# Mutating a minibinder against a Flavobacterium DUF6686 protein

The binder covers a surface of helices, strands and loops on a DUF6686 family protein from Flavobacterium, where aromatic side chains and prolines lie among polar groups. The binder has 72 residues, and its two helices lie against this surface. All structures and binding effects here are computed estimates that no experiment has checked.

Target sequence: MKCNHVLLKETENGQLVYIKKEDRYQLSYKNLNFSLSHLELDTLYNYLICIDAEYWEEEYKNSIYKRKIPIPTTQKNFIILLDQFELIELQYLLSIVIKAETGRKIVINLPFFWN

Starting binder: DDAEEATRFVQMFELMIRQAEAAPIFGPGSGRKALRHVRKQLREMRRVVDSRQVRRAFEAFLRFLDSLLERR

The two are predicted to dock like this:
């Protein structure tokens, strides 16, 4: 029998687990937990690798916030702030090779979200 | 596949806009600076797009950004 939970990636601060029965991914990062479909994971990864961390760190180096990189959520009044190392760690956790699952057809044009 | 790829770009564009909308926590004018940066990023990404449908989506997004940045 195969385990229902498959550990795909792990770092000191987080892990990515695939849940076979639900066909979903659980991303755990520090005190945050996200349930992601395949599309949501792929979109989040591609978004994170496109973030110009240098822009955010340099433009706001004098701000009161230690973490300079804002990551939107589905709530307009709730954002996550990351530093550059946290961004890189999340990119690694989400950098799975999505082979057979990338062939799944997605028919819904919905905005992305973090839940 | 062009339609699926275009859908992924629409979703990514929304996230980029929402990131720029968070910029005001850093002070006045930060929102406009972030929107100009999104426009720069989209122009760079457009240079490597092969799909005609995805390219049309980029052009629409860039026109939308130009409109936002022209408003005062």
């Amino acid at each position: 029998m195969k385990c229902n939970h498959v550990l795909l990636k792990e770092t000191e601060n987080g892990q990515l687990v695939y849940i076979k029965k639900e066909d979903r991914y659980q991303l755990s990062y520090k005190n945050l937990n996200f349930s992601l479909s395949h599309l949501e994971l792929d979109t989040l990864y591609n978004y994170l690798i496109c973030i110009d961390a240098e822009y955010w760190e340099e433009e706001y180096k004098n701000s009161i916030y230690k973490r300079k990189i804002p990551i939107p959520t589905t709530q307009k009044n709730f954002i996550i702030l990351l530093d550059q190392f946290e961004l890189i760690e999340l990119q690694y956790l989400l950098s799975i090779v999505i082979k057979a699952e990338t062939g799944r057809k997605i028919v819904i044009n919905l905005p992305f979200f973090w839940n | 596949d062009d339609a699926e790829e275009a859908t992924r770009f629409v979703q990514m564009f929304e996230l980029m806009i929402r990131q720029a909308e968070a910029a005001p926590i850093f002070g006045p004018g930060s929102g406009r600076k972030a929107l100009r940066h999104v426009r720069k990023q989209l122009r760079e990404m457009r240079r490597v797009v092969d799909s005609r449908q995805v390219r049309r989506a980029f052009e629409a997004f860039l026109r939308f950004l130009d409109s936002l940045l022209e408003r005062r």

Each mutant is made from and compared with the incumbent, the best design so far. Mutations always refer to the binder.

## p.Gln19His

Q: What does histidine do at position 19, in the first helix?

A: Predicted affinity is lower. Glutamine hydrogen-bonds to the target's Tyr47 and the backbone of its Pro70. Histidine gives up both bonds for one to target Tyr60, and the binder shifts. The rigid ring probably cannot reproduce glutamine's reach.

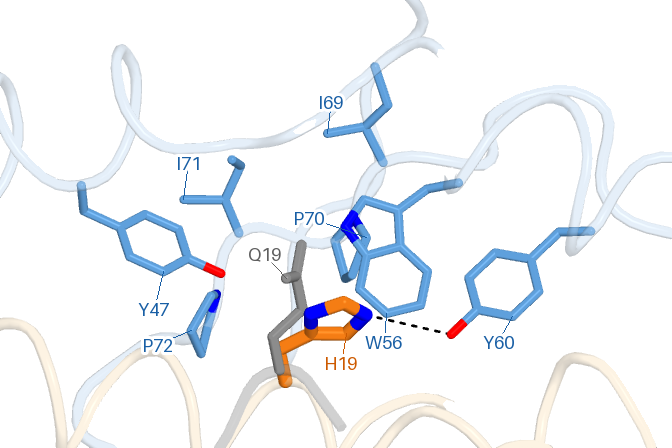
The p.Gln19His site near target Tyr47, Tyr60 and Pro70, with the old side chain gray, the new one orange and target residues blue. Each close-up shows one of several predicted models, with close polar atoms joined by dashes; the text follows the consensus of the predictions, so the two can differ.

## p.Thr7Asn, p.Arg8Asn, p.Met16Leu, p.Ser30Tyr

Q: How do three first-helix mutations and a loop tyrosine fare?

A: Predicted affinity is much lower, and no reliable pose emerges. Asparagine cannot keep the salt bridge from binder Arg8 to target Asp42, and residues touching target Tyr47 and Tyr60 also change. No single mutation can be blamed.

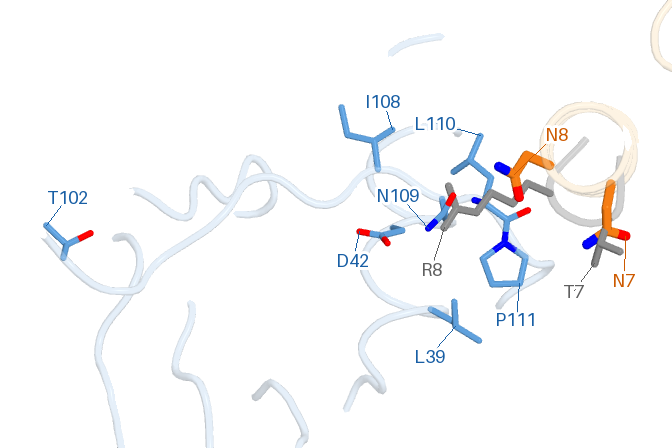
The p.Arg8Asn and p.Thr7Asn sites near target Leu39, Asp42 and Ile108.

## p.Gln19Ala

Q: What happens when position 19 shrinks to alanine?

A: Predicted affinity is about unchanged. The hydrogen bonds disappear, but alanine nestles against target Tyr47, Pro70 and Pro72, and binder Leu15 also reaches that last proline. Close nonpolar contact apparently compensates. The incumbent stays.

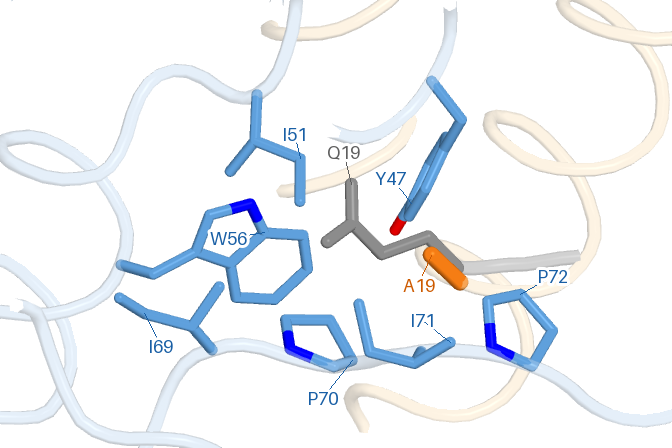
The p.Gln19Ala site near target Tyr47, Pro70 and Pro72.

## p.Leu15Val, p.Ala22Phe, p.Ser30Phe, p.Lys33Trp

Q: What comes of a shorter residue 15 and three new aromatic rings?

A: The predicted effect is strongly negative. In the incumbent, binder Ala22 sits against target Pro70 and Ile79, and binder Lys33 pairs with target Glu59. Crowding and a lost salt bridge are plausible causes, but the mutant has no trustworthy pose to inspect.

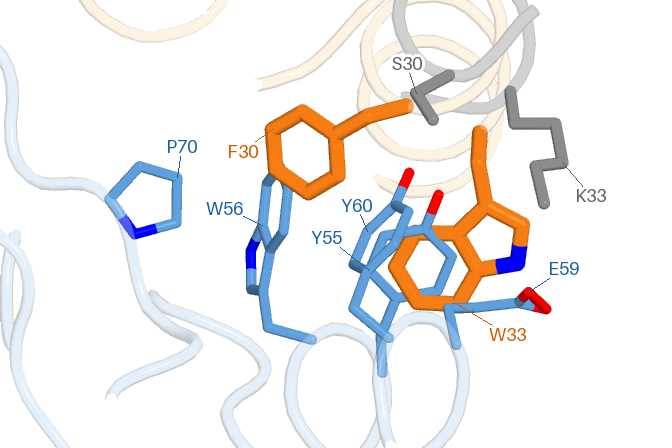
The p.Lys33Trp and p.Ser30Phe sites near target Trp56, Glu59 and Tyr60, with the mutant overlaid on the earlier pose.

## p.Gln19Leu

Q: How does leucine fare at position 19?

A: It is expected to reduce affinity sharply, leaving the binder's placement uncertain. Alanine does without glutamine's hydrogen bonds, so their loss alone is an unlikely cause. Leucine's branched bulk may fit poorly beside target Tyr47 and Pro70.

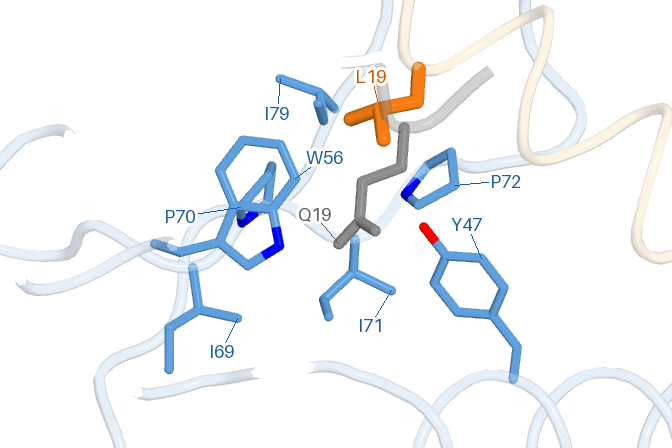
The p.Gln19Leu site near target Tyr47, Trp56 and Pro70.

## p.Thr7Met, p.Met16Ile, p.Gln19Phe, p.Ala22Phe

Q: What follows from these hydrophobic substitutions along the first helix?

A: Predicted affinity is far lower, with no dependable complex. Binder positions 19 and 22 both face target Pro70, where two phenyl rings could be too much, though the other mutations may contribute.

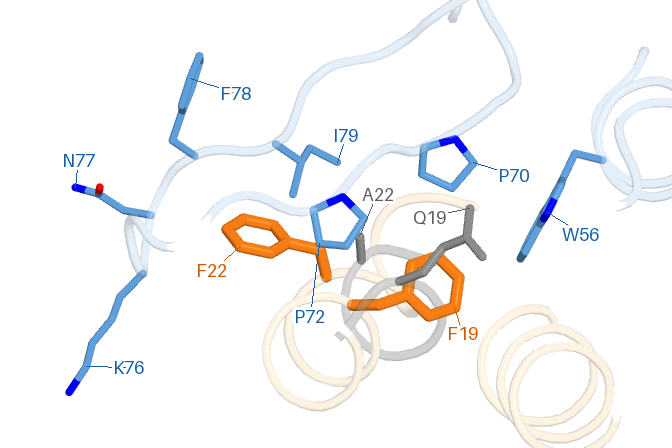
The p.Gln19Phe and p.Ala22Phe sites near target Pro70, Pro72 and Ile79.

## p.Glu4Lys, p.Arg8Tyr, p.Gln11Ser, p.Met12Phe

Q: What does remodeling the start of the first helix do?

A: The predicted effect is negative. Binder Tyr8 trades the salt bridge with target Asp42 for contact with target Ile108. Binder Phe12 adds target Tyr47 to its contact with Cys50, while binder Ser11 loses a faint touch. The contacts do not single out a cause.

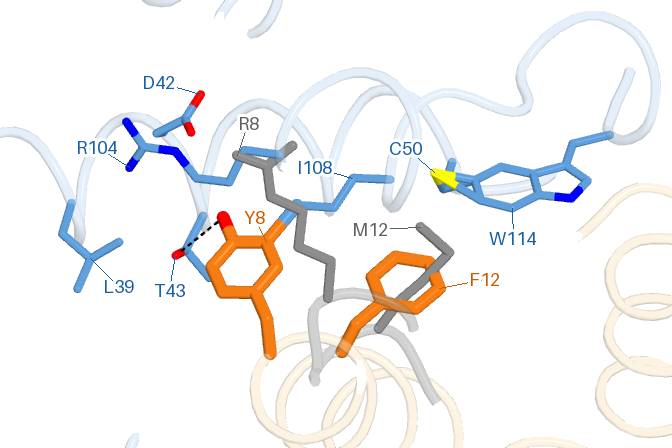
The p.Arg8Tyr and p.Met12Phe sites near target Asp42, Cys50 and Ile108.

## p.Arg8Ala, p.Phe9Tyr, p.Ala22Ser

Q: What results from trimming residue 8 and adding two hydroxyls?

A: This mutant is expected to reduce affinity. The binder shifts, and its Ala8 meets target Ile106 in place of the salt bridge. Binder Tyr9 finds no steady partner, and binder Ser22 keeps target Ile79 but loses Pro70. A hydroxyl may suit that nonpolar spot poorly.

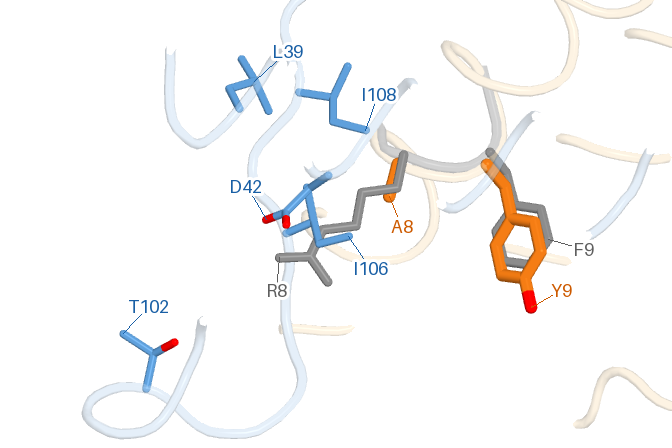
The p.Arg8Ala and p.Phe9Tyr sites near target Asp42, Ile106 and Ile108.

## p.Leu15Gln

Q: What does a polar side chain do at position 15?

A: Predicted affinity is much lower, and the binder has no well-defined pose. Leucine rests against target Tyr47. An amide is costlier to remove from water, so this lone mutation suggests that the hydrophobic contact matters.

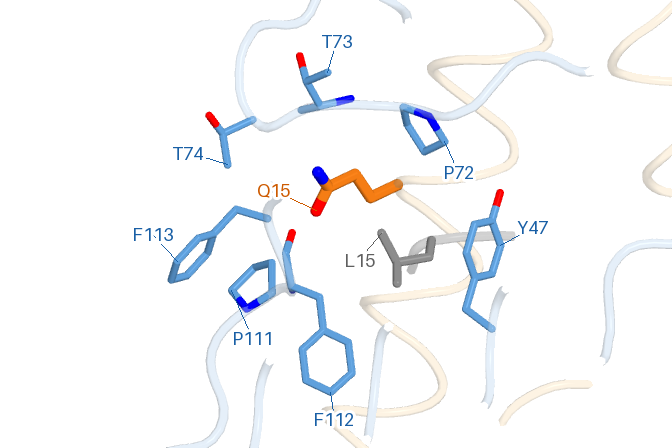
The p.Leu15Gln site near target Tyr47 and Pro72, with the mutant overlaid on the earlier pose.

## p.Glu4Asn, p.Gln11Phe, p.Gln19Trp

Q: How does tryptophan at 19 fare alongside two other mutations?

A: The predicted effect is strongly negative, without a credible pose. Binder positions 4 and 11 have little contact to lose. Crowding near target Tyr47 and Pro70 would fit the histidine and leucine results, but tryptophan is not tested alone.

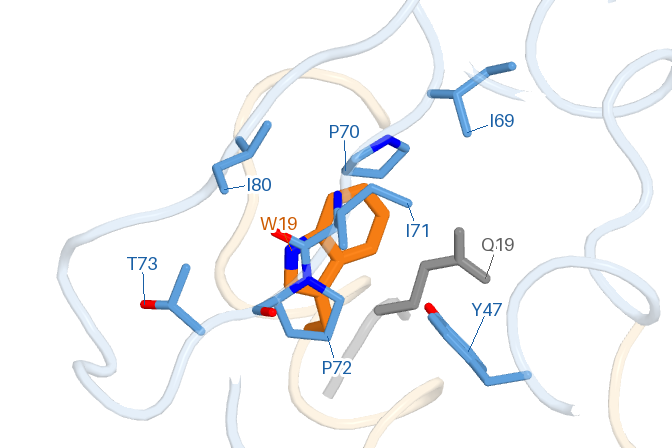
The p.Gln19Trp site near target Tyr47, Pro70 and Pro72, with the mutant overlaid on the earlier pose.

## p.Arg8Ala, p.Gln19Ala, p.Ala34Pro, p.Arg72Gln

Q: What do two alanines, a second-helix proline and a new last residue do together?

A: They are expected to enhance affinity, and this mutant becomes the incumbent. Binder Pro34 presses against target Trp56, which alanine only grazes. The pose shifts, bringing binder Gln11, Leu15 and Phe26 against target Thr43, Pro72 and Leu81, respectively. Binder Ala19 meets both target prolines, while binder Gln72 has no steady contact. Better packing may outweigh the lost polar bonds, but the credit belongs to the set.

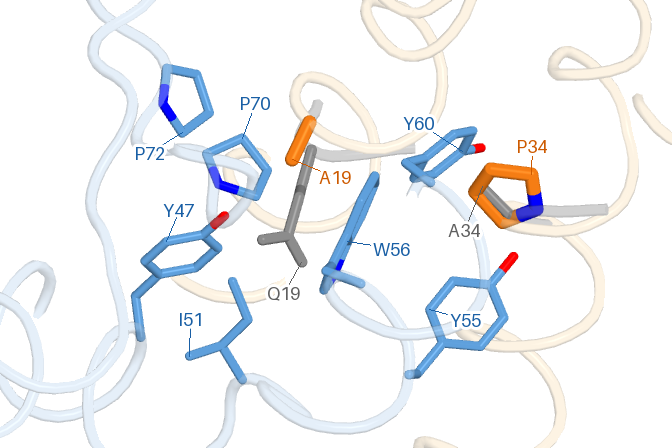
The p.Gln19Ala and p.Ala34Pro sites near target Trp56, Pro70 and Pro72.

## p.Leu15Ile, p.Pro34Ser, p.Met45Phe

Q: How does the new incumbent respond to mutations in both helices?

A: Predicted affinity is far lower. Binder Ile15 keeps leucine's partners, and binder Phe45 moves from target Trp114 to Ile108 and Leu110. Binder Ser34 exchanges packing with target Trp56 for hydrogen bonds to Tyr55 and Tyr60, while binder Arg18 loses its bond to the target's Thr73 backbone. The new bonds apparently do not repay the losses.

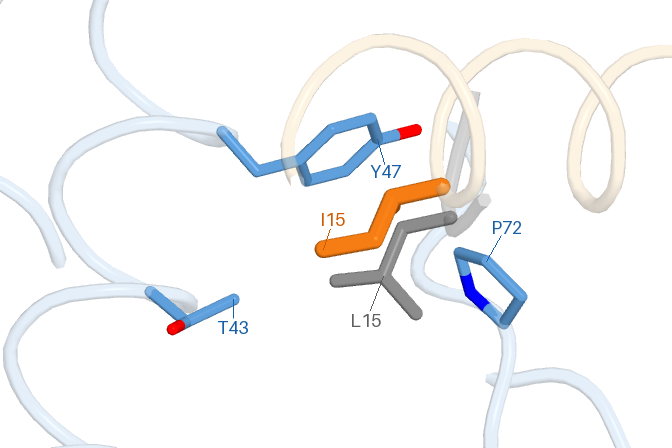
The p.Leu15Ile site near target Thr43, Tyr47 and Pro72.

## p.Phe9Tyr

Q: What does one hydroxyl do at position 9, in the first helix?

A: Predicted affinity is higher, making this the incumbent. Phenylalanine only brushes target Ile106 and Val107, whereas tyrosine lies against Ile108 and Leu110 in the same loop. Binder Ala22 also regains target Ile79. The same tyrosine finds no partner in the earlier triple mutant, so its benefit probably depends on the pose.

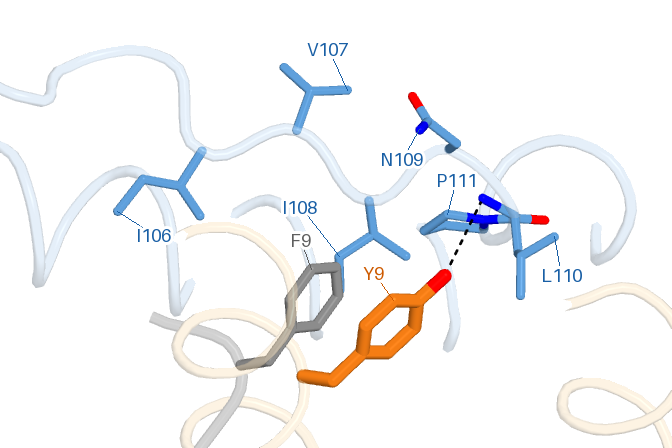
The p.Phe9Tyr site near target Ile108, Asn109 and Leu110.

## p.Arg18Glu, p.Ala19Ser, p.Ala23Pro, p.Lys33Gln

Q: What follows from two charge changes, a serine and a first-helix proline?

A: They are expected to reduce affinity greatly, and no convincing pose remains. Glutamate cannot donate binder Arg18's hydrogen bond to the target's Thr73 backbone, and glutamine cannot form a salt bridge with target Glu59. Proline may also distort the helix. These effects cannot be separated.

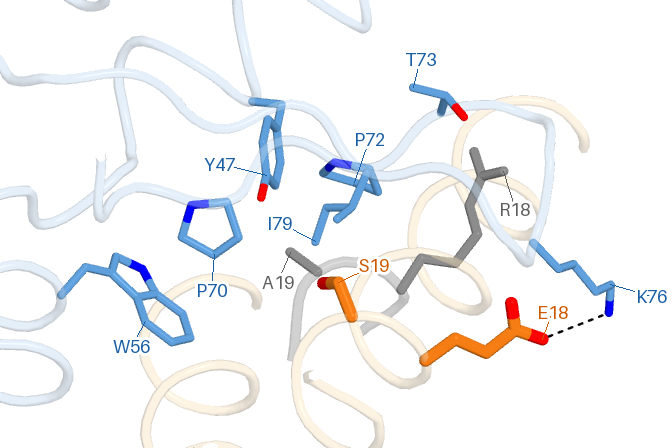
The p.Ala19Ser and p.Arg18Glu sites near target Pro70, Pro72 and Thr73.

## p.Glu4Asp, p.Met16Lys, p.Ile25Ser, p.Val49Leu

Q: How do polar residues at 16 and 25 fare with two conservative mutations?

A: The predicted effect is strongly negative, with the pose unresolved. Binder Met16 and Ile25 cover target Tyr47 and Leu81, respectively. Putting a charge and a hydroxyl on those hydrophobic surfaces is a plausible cause, as the other two positions are peripheral.

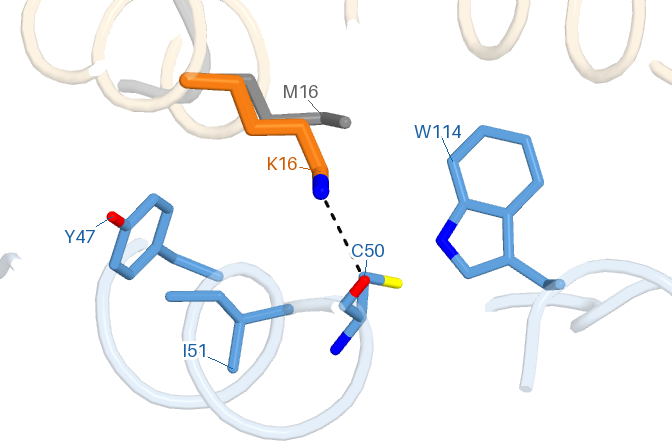
The p.Met16Lys site near target Tyr47, Cys50 and Ile51.

## p.Gln11His, p.Met12Leu, p.Glu44Lys, p.Met45Ile

Q: What happens when two methionines become branched and two polar residues change?

A: Predicted affinity is lower. Binder Leu12 loses target Ile108, binder Ile45 loses target Cys50 and Phe113, and binder His11 lacks the hydrogen bond to target Thr43. Binder Lys44 gains a bond to the target's Trp114 backbone. Methionine's flexible reach may be useful here.

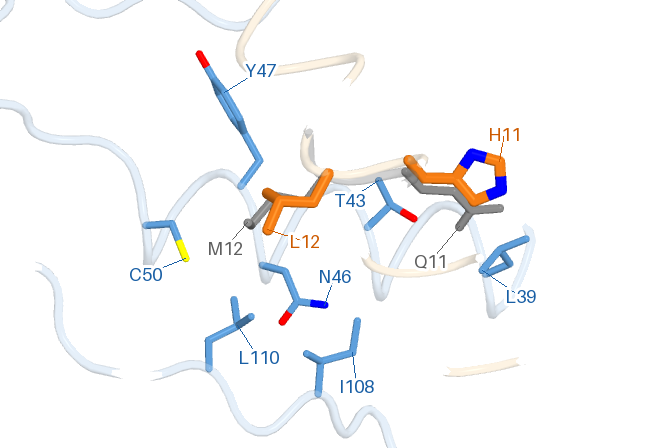
The p.Met12Leu and p.Gln11His sites near target Thr43, Cys50 and Ile108.

## p.Tyr9Phe, p.Phe26Met, p.Gln41Leu, p.Val49Ile

Q: What does reverting residue 9 do alongside three other mutations?

A: Predicted affinity is much lower. Binder Phe9 leaves the target's Ile108 loop, and binder Leu41 cannot hydrogen-bond to the target's Cys50 backbone. The pose shifts, breaking polar links to target Asp52 and Glu59. Binder Met26 keeps most of phenylalanine's partners, so the damage may lie elsewhere.

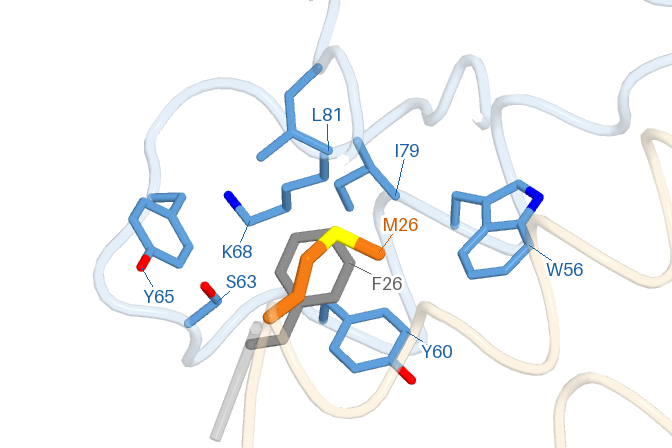
The p.Phe26Met site near target Trp56, Tyr60 and Ser63.

## p.Gln11Arg, p.Phe26Met, p.Val48Ala

Q: How does methionine at 26 fare with different companions?

A: The predicted effect is positive, and this mutant becomes the incumbent. Binder Met26 lies among target Trp56, Tyr60, Lys68, Pro70 and Leu81, with a backbone hydrogen bond to Ser63. Nearby, binder Ala23 gains target Tyr60, and binder Ile25 trades target Leu81 for Asn77 and Ile79. Binder Arg11 lies along target Leu39 and Thr43, while Ala48 has no steady partner. Flexible methionine may help its neighbors settle, though its contribution is not isolated.

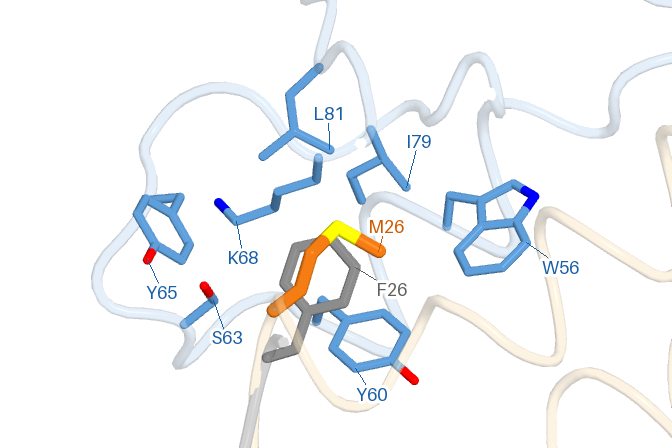
The p.Phe26Met site near target Trp56, Tyr60, Lys68 and Leu81.

## p.Ala8Val, p.Leu15Arg, p.Ala20Leu, p.Glu44His

Q: What does arginine at 15 do with three other mutations?

A: Predicted affinity is essentially unchanged, so the incumbent stays. The binder adopts a different pose. Its Arg15 leaves target Tyr47 and hydrogen-bonds to the backbones of target Thr74 and Gln75, while its Leu20 meets target Trp56. New contacts seem to offset the old ones, which says little about tolerating a charge in leucine's former place.

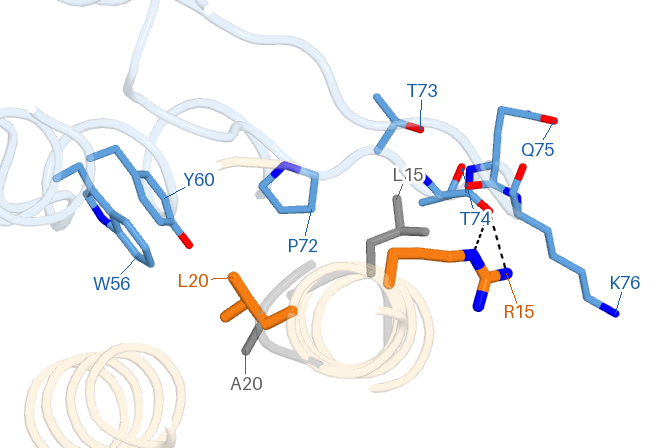
The p.Leu15Arg and p.Ala20Leu sites near target Trp56, Thr74 and Gln75, with the old binder overlaid on the new pose.

## The final design and what the target asks of it

The best design carries p.Arg8Ala, p.Phe9Tyr, p.Gln11Arg, p.Gln19Ala, p.Phe26Met, p.Ala34Pro, p.Val48Ala and p.Arg72Gln. Its predicted affinity is far higher than the starting binder's, and its interface is modeled with confidence.

Final binder: DDAEEATAYVRMFELMIRAAEAAPIMGPGSGRKPLRHVRKQLREMRRAVDSRQVRRAFEAFLRFLDSLLERQ

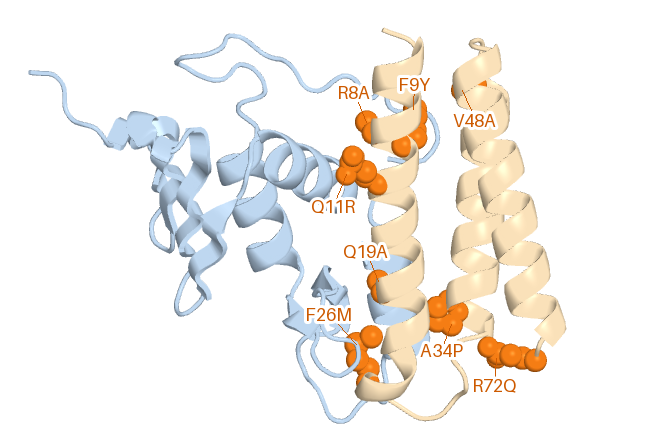
The whole final complex, with the target pale blue, the binder pale orange and side chains that differ from the start as orange spheres.

The predictions favor a largely nonpolar first-helix face, with binder Met12, Leu15 and Met16 around target Tyr47 and a compact alanine at 19 against target Pro70 and Pro72. Tyrosine is preferred at binder position 9, where it finally lies against target Ile108 and hydrogen-bonds to the Asn109 backbone. Binder Met26 and Pro34 cover target Trp56 and Tyr60, although both are favored only as parts of combinations. Binder Arg18 and His37 retain hydrogen bonds to target Thr73 and Asp52, while the original salt bridge to target Asp42 appears dispensable.

The predictions argue against branched or aromatic bulk at binder position 19 and against glutamine at 15 in this pose. Less certainly, they disfavor rings at 22, proline at 23 and polar residues at 16 and 25. Overall, they favor a close fit to the target's aromatic rings and prolines over added size or extra hydrogen bonds.